Mutations in an antibody Fv modelled against a Streptomyces DUF4873 protein

The target is a DUF4873 domain-containing protein from Streptomyces.

Target sequence: MSTYQGPATFLVDGVGNATEAELQARASGDGKSWSGWIEASPDVFWKAYRGEELRLRMPDGREGRVVVSDVDPTGFLKVTGGGPAPF

Starting Fv, numbered sequentially along each chain: VH: QVHLVQSGAEVKEPGSSVTVSCKASGGSLGSQAISWVRQAPGQGLEWMGGISPSRGTTTSAQRFQGRVTFTADESTTTVYMDLSSLRSDDTAVYYCARFELEFPNKETKHENTLKISWGQGTLVTVSS VL: EIVMTQSPATLSLSSGERATLSCRASRSVDYGLAWYQQKPGQAPRLLIYDADNLQTGFSARFAGSGSGTEFTLTISSLQSEDSAIYYCQQLYYMVPFTFGQGTKVEIK

A model of the two together, with the target as the first chain:
Amino acid sequence: MSTYQGPATFLVDGVGNATEAELQARASGDGKSWSGWIEASPDVFWKAYRGEELRLRMPDGREGRVVVSDVDPTGFLKVTGGGPAPF
Amino acid sequence: QVHLVQSGAEVKEPGSSVTVSCKASGGSLGSQAISWVRQAPGQGLEWMGGISPSRGTTTSAQRFQGRVTFTADESTTTVYMDLSSLRSDDTAVYYCARFELEFPNKETKHENTLKISWGQGTLVTVSS
Amino acid sequence: EIVMTQSPATLSLSSGERATLSCRASRSVDYGLAWYQQKPGQAPRLLIYDADNLQTGFSARFAGSGSGTEFTLTISSLQSEDSAIYYCQQLYYMVPFTFGQGTKVEIK
């Protein structure tokens, strides 16, 4: 199981939003899965709620497509990757 | 569909404590926060605080700091509000409320899912 | 933090009249605003979400509008069953979610 804790860029329809991420990746029955929590301001939360394509970009430029799978209204979104972990 | 069912009415003495339960029947507690709101007789709605079961985080309004505690028990799908050092102006109907939010994705077509589901309310009367 | 201010405090109208209720936020809440209807002895009922979406089960006589700091709830033809207190609530700053003080609507 790999983990990442640190800065990232949350892309909402191609528009980047700086965040802090706490992610983990592990093997699942049909392949690798990854998920975790990212910080999101109210503006970013509402953009993501209305957005069509969400991605998470690591500091080294690797990206993965995500969906929002949970919310903590104190300012966090849970994201789940749709493909290989970018970390 | 999740329904929030609260414990029954209580009559309390000043200085005592009360625990109000809020059970999410027909499902799990879910991922979104459970908030607590109260309404004194003839008054408006006042947010007290809440708990996010998935992260285990709690918040409380400043005026209740030190007197209110929120806990969750996922095995029984129940959240609890404990209010201590009761006084007569704590007489109110206490509601639990669940923030229902579901992000759209390719597999779901949901009309605007930002909602709050309310429990039926629990009257707490603090005598004298 | 966020203050939600409703006006008027009480709105007394005749059956069939158009009611207009205002809600003002101290900071922009974008479209993150809900309206609730509360009748005596009942929990609040969600009426409008996302500023202008009518909740299933309410008459099309109810309409919400606005964004940012100024929002309006209208009742196009007031009926006796519409007598209630109406609250706005902002959901943009989700903790705390805060309410206006309410507008009482009554039939003369």

All structures and binding outcomes here are computed, and none comes from measurement.

1. VH S31N replaces a CDR-H1 serine that hydrogen-bonds to target D70. Predicted affinity increases over the starting design, and this variant becomes the reference. The asparagine lies against D70 and bonds to the backbone of target S69, so its longer reach probably suits this strand.

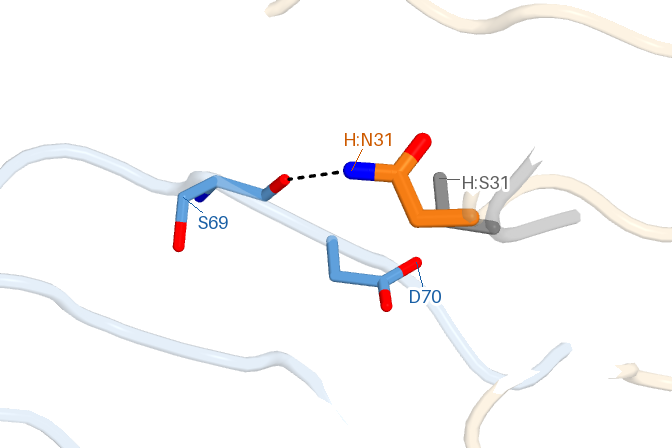
VH S31N beside target S69 and D70, with the old side chain gray, the new one orange and target residues blue. Here and below, any dashes link polar atoms that lie close in one sampled model; only those that persist from model to model count as bonds in the text.

2. VH N112A removes a CDR-H3 amide that rests on target Y49 and hydrogen-bonds to its backbone. Computed binding goes down, and the reference stands. Alanine keeps the contact but loses the bond, a likely cost in this setting even though VL Y92 gains a bond to target D43.

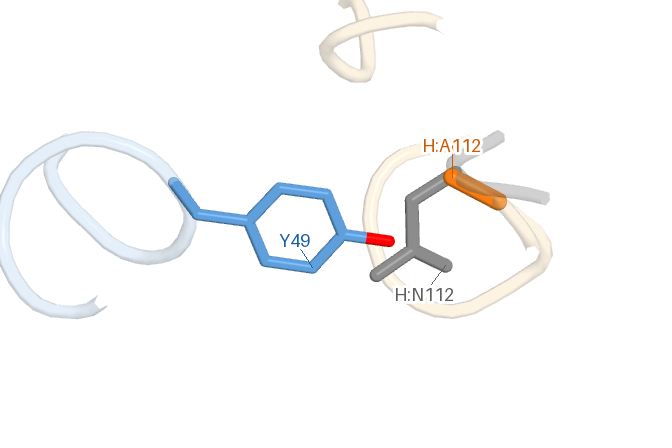
VH N112A at target Y49, with the old binder overlaid on the new pose.

3. This trial combines VH L101F, VH K106A and VL V95K. The CDR-H3 leucine contacts target F45, W46 and Y49, the lysine grazes target E52, and the CDR-L3 valine meets target P73 and T74. Predicted affinity increases, and all three mutations are kept. VH F101 meets the same aromatic residues, VH A106 still grazes E52, and VL K95 only brushes P73. VL Y31 gains contact with target R50, while VL D30 loses its salt bridge there and two hydrogen bonds disappear elsewhere. A ring may fill the aromatic patch better than leucine, but its contribution is not isolated.

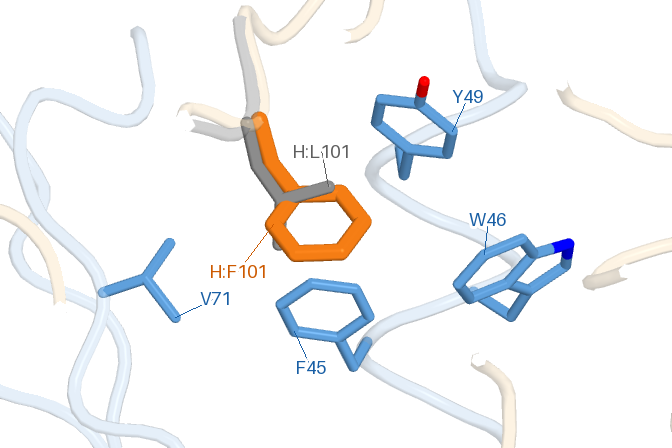
VH L101F with target F45, W46, Y49 and V71.

4. VL G32W alters a CDR-L1 glycine just touching target W46, and VL M94Y a CDR-L3 methionine contacting target F45 and P73. Computed binding goes down sharply, and the pair is discarded. No reliable pose emerges; either large ring could crowd the interface.

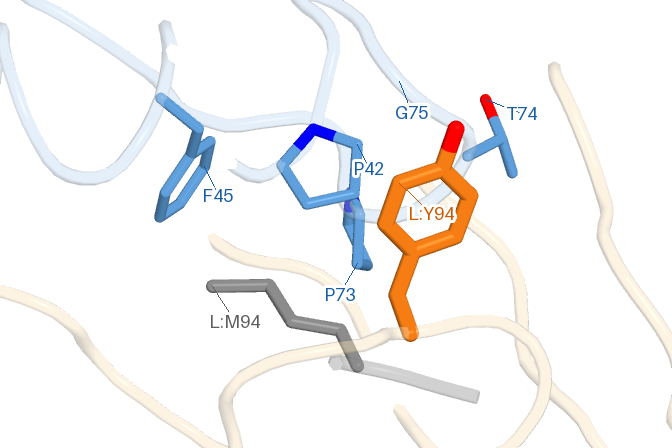
VL M94Y with target F45, P73 and T74.

5. The mutations are VH A33I, VH N112A, VL Y31F and VL M94L. In the reference, VH A33 contacts target P73, VH N112 bonds to target Y49, VL Y31 meets target R50, and VL M94 meets target F45 and P73. Predicted affinity increases, making this the reference. VH I33 spans target V71, D72 and P73, VH A112 and VL F31 retain their partners, and VL L94 makes only glancing contacts. VH T59 now reaches P73, and the VH L114 backbone bonds to Y49. The added nonpolar surface and new bond may offset VH N112A, which was unfavorable alone, but no mutation can be credited separately.

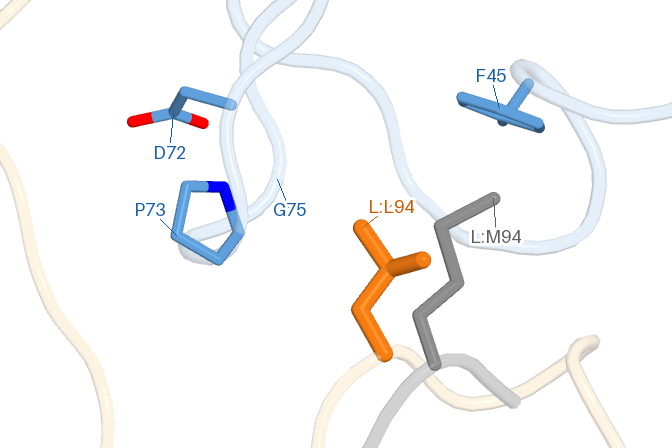
VL M94L with target F45, D72, P73 and G75.

6. VH I33V, VH S52M, VH F101Y and VL Y49V enter together. The original residues contact, respectively, target V71 to P73, target D72, the target's F45/W46/Y49 patch and, faintly, target Y49. A large decrease in predicted affinity follows, and none is retained. VH V33 keeps only P73, VH M52 meets D72 and P73, VH Y101 trades W46 for V71, and framework residue VL V49 has no lasting contact. VH Q32 also loses its backbone bond to target D70. Poorer packing at several sites may be responsible.

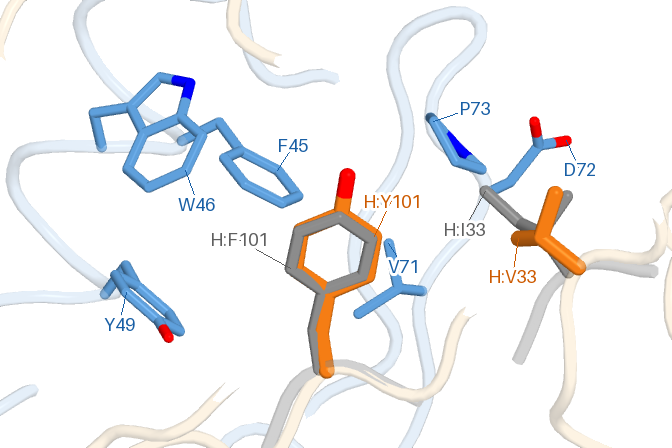
VH F101Y and VH I33V with target F45, W46, Y49, V71 and P73.

7. This trial tests VH I33H, G50F, A106R and A112I. The isoleucine covers target V71 to P73, the glycine grazes target P73, and the alanines meet target E52 (lightly) and Y49. Computed binding goes down steeply, so the reference is unchanged. The complex cannot be placed with confidence. Added bulk is a plausible cause, though the site is unknown.

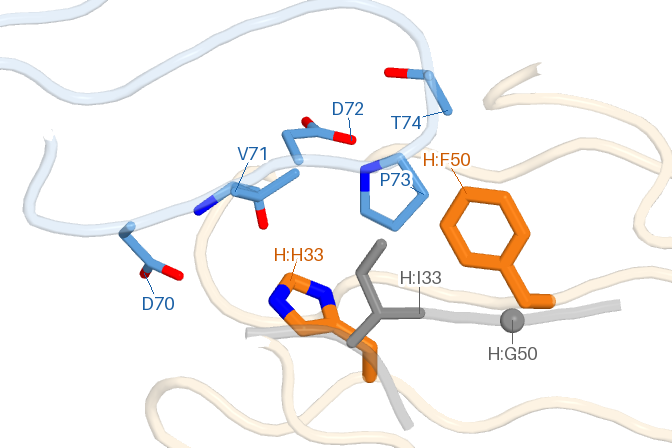
VH I33H and VH G50F with target V71, D72 and P73.

8. VH Q32S changes a residue whose backbone bonds to target D70, and VL L91Y one that brushes target W46. Predicted affinity is essentially unchanged, and neither is adopted. VH S32 only skims target D70 and V71, while VL Y91 rests against W46. Gains around V71 may balance losses at D70 and target Y49.

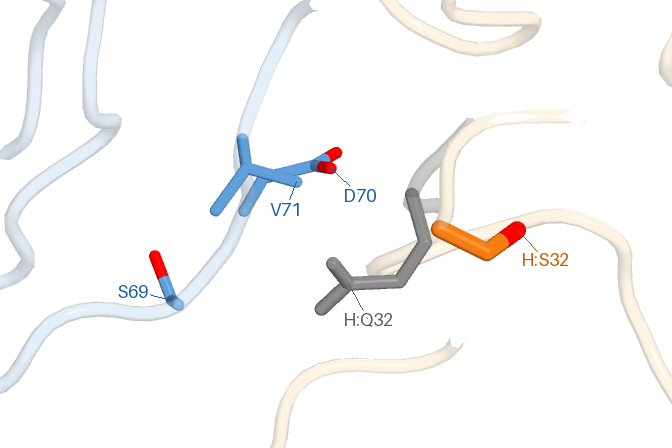
VH Q32S with target S69, D70 and V71.

9. VH R55Y and F101L accompany VL F31V and D50Y. The CDR-H2 arginine lies against target W37 and F76 and salt-bridges to target D72, and VH F101 occupies the aromatic patch. VL F31 meets target R50, and VL D50 bonds to target Y49. Predicted affinity decreases greatly, and the set is dropped. With no dependable pose, loss of the salt bridge is only one possible explanation.

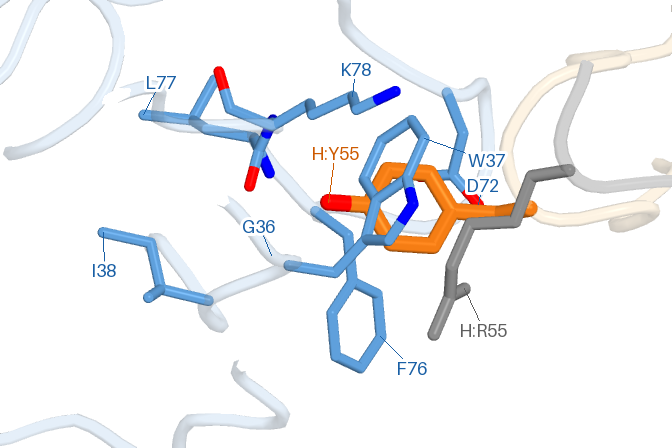
VH R55Y, overlaid on the earlier pose, with target W37, D72 and F76.

10. VH E107L replaces a CDR-H3 glutamate that forms a salt bridge with target R65. Computed binding stays about level, and the glutamate remains. Leucine makes no steady contact, suggesting that this ion pair adds little, perhaps because water competes for both charges.

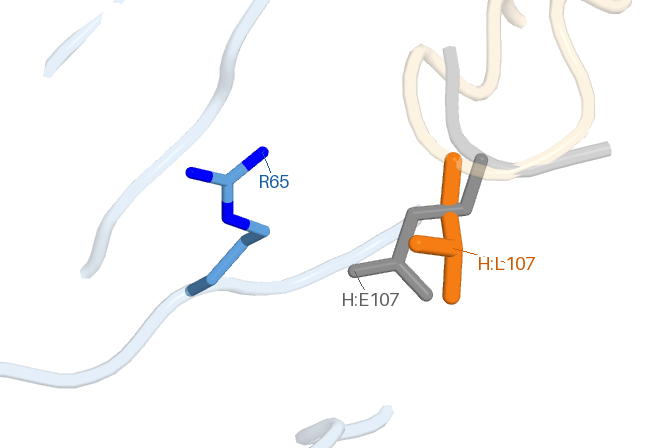
VH E107L near target R65.

11. VH T57V and E102Q are combined with VL Y92K and Y93G. The threonine bonds to target D72, and the glutamate grazes target Y49. Both CDR-L3 tyrosines contact target P42, and VL Y92 also meets target W46 and bonds to the target D43 backbone. Computed binding goes far down, leaving the reference in place. The pose is uncertain; removing two rings and the threonine hydroxyl may strip away too much support.

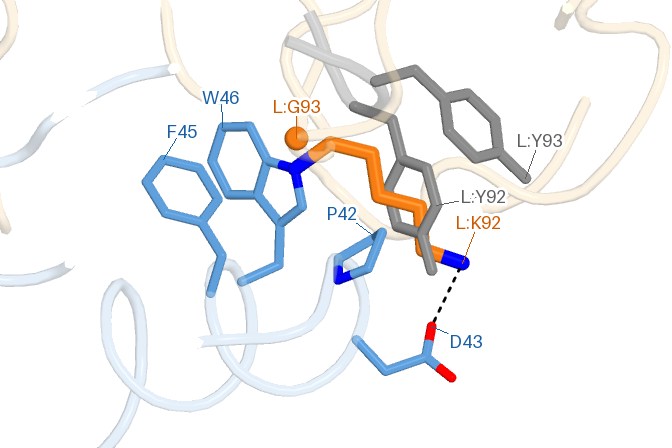
VL Y92K and VL Y93G with target P42, D43 and W46.

12. Next come VH G30S, N31F, I51Y and F101L. The glycine skims target D70, the asparagine rests on it, the isoleucine brushes target P73, and the phenylalanine sits in the aromatic patch. Predicted affinity decreases markedly, and all are discarded. VH F31 spreads over target V68 to D70 and VH S30 still skims D70, but VH Y51 loses contact and VH L101 misses target Y49. VL contacts with target Y49 and R50 also lapse, so losses along that helix may outweigh the wider strand contact.

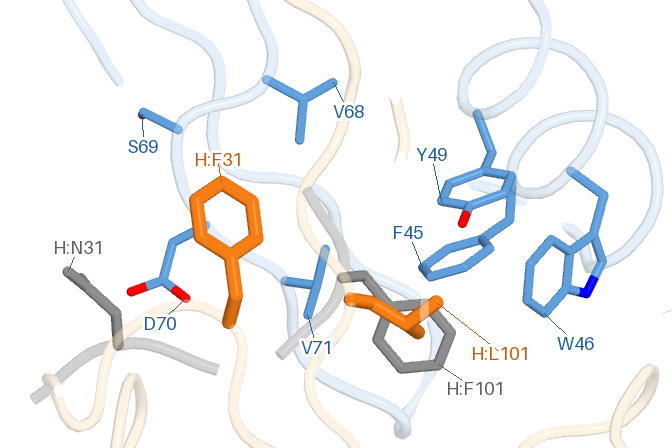
VH F101L and VH N31F with target F45, W46, Y49 and V68 to D70.

13. VH R55I alone replaces the arginine that contacts target W37, D72 and F76. Computed binding goes down sharply, and arginine stays. Isoleucine reaches only target D70, and VH T57 loses its bond to D72, although new bonds form to the target backbone nearby. The site appears to need arginine's length and charge, which let it pair with aspartate while lying against aromatic rings.

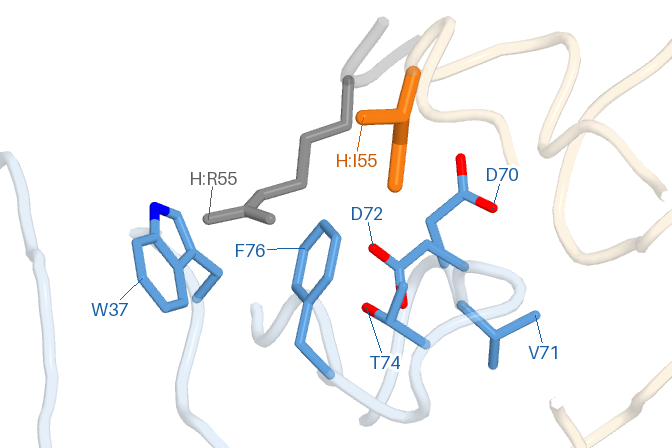
VH R55I with target W37, D70, D72 and F76.

14. VH S52I, S54P and T113A alter a serine against target D72, a serine bonded to target D70, and a threonine whose backbone bonds to target Y49. The decrease in predicted affinity is large, and the reference holds. VH I52 and VH A113 preserve their contacts, but VH P54 loses D70 and VH I33 loses target V71 and D72. VL D30 also approaches the like-charged target D43. Nonpolar replacements in CDR-H2 may suit the acidic strand poorly.

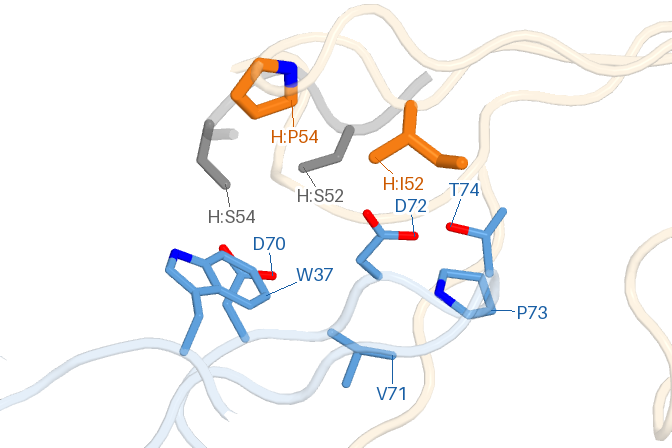
VH S52I and VH S54P with target D70, V71 and D72.

15. VH P104A changes a CDR-H3 proline against target Y49, and VL G32A a glycine that grazes target W46. Computed binding goes up, and both join the reference. VH A104 contacts target R50 and forms a backbone-to-backbone bond with Y49, VH A106 forms another with target E52, and VL A32 rests on W46. Replacing proline frees a backbone NH, and the VL methyl may fill a small gap; either could explain the gain.

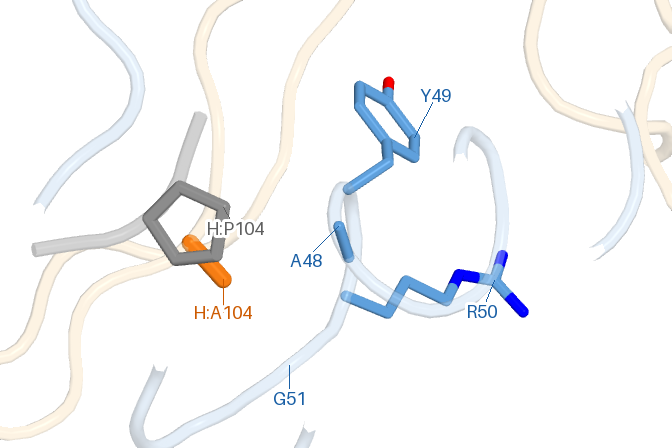
VH P104A with target Y49 and R50.

16. VL A32V and L91F enlarge two residues lying against target W46, to which the leucine's backbone also bonds. Predicted affinity decreases steeply, so neither is kept. Both replacements still meet W46, but that bond is gone, as are the contacts of VL D50 with the target Y49 side chain through packing and of VL Y92 with target D43. The space around W46 is probably overfilled.

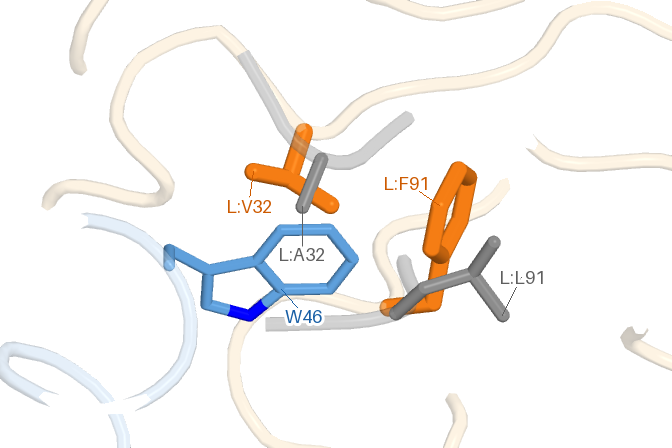
VL L91F and VL A32V with target W46.

17. VH G30N adds a side chain where glycine skims target D70. Computed binding hardly moves, and glycine is retained. Asparagine only brushes target S69 and D70, as expected for a peripheral position.

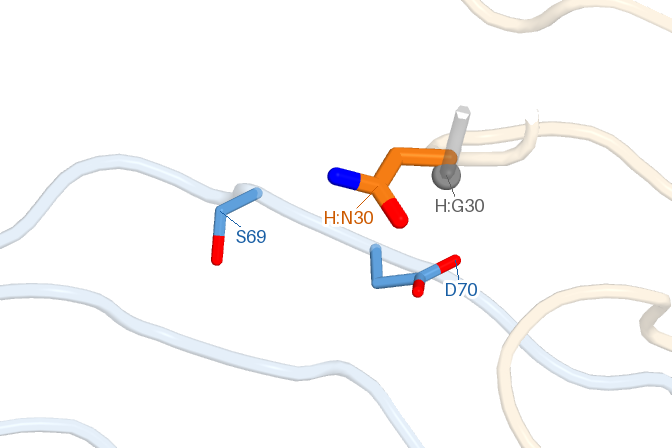
VH G30N with target S69 and D70.

18. VL L91Y, now alone, replaces the leucine that contacts and bonds to target W46. Predicted affinity decreases, and the reference stands. Tyrosine keeps the contact without the backbone bond. CDR-H2 gains some contacts, but VH I33 loses target V71 and D72, and VH T59 loses target P73. The ring may fit less easily beside VL A32 than beside the glycine of trial 8, although that trial also carried VH Q32S.

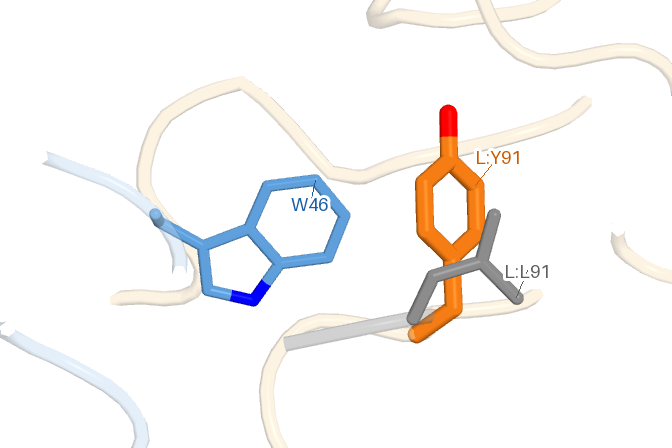
VL L91Y with target W46.

The best design is that of trial 15, with a confidently modelled interface and predicted affinity far above the start. It carries VH S31N, A33I, L101F, P104A, K106A and N112A, and VL Y31F, G32A, M94L and V95K.

Final sequence: VH: QVHLVQSGAEVKEPGSSVTVSCKASGGSLGNQIISWVRQAPGQGLEWMGGISPSRGTTTSAQRFQGRVTFTADESTTTVYMDLSSLRSDDTAVYYCARFEFEFANAETKHEATLKISWGQGTLVTVSS VL: EIVMTQSPATLSLSSGERATLSCRASRSVDFALAWYQQKPGQAPRLLIYDADNLQTGFSARFAGSGSGTEFTLTISSLQSEDSAIYYCQQLYYLKPFTFGQGTKVEIK

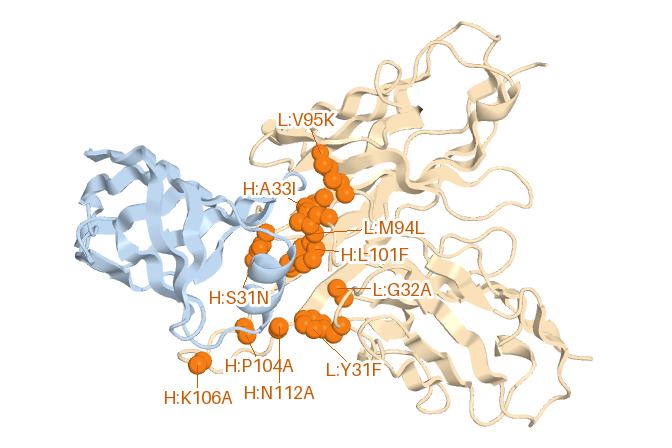
The final complex, with the target pale blue, the binder pale orange and mutated side chains as orange spheres.

The predictions favor a binder that covers both the target's aromatic helix and its acidic strand. On the helix, target F45, W46 and Y49 are met by phenylalanines at VH 101 and 103, while tyrosines at VL 92 and 93 cover target P42. Target W46 appears to prefer modest neighbors, alanine at VL 32 and leucine at VL 91. Alanines at VH 104 and 106 accompany backbone bonds to target Y49 and E52.

On the strand, the clearest single-residue evidence supports arginine at VH 55, against target W37, D72 and F76, and asparagine at VH 31, beside target D70. Small hydroxyl side chains at VH 52, 54 and 57 line the aspartates, and isoleucine at VH 33 covers target V71 to P73, though these are tested only in combination. VH 30 and 107 each tolerate the one substitution tried. The predictions argue against removing the VH 55 arginine, crowding target W46, or trading the polar CDR-H2 residues for nonpolar ones.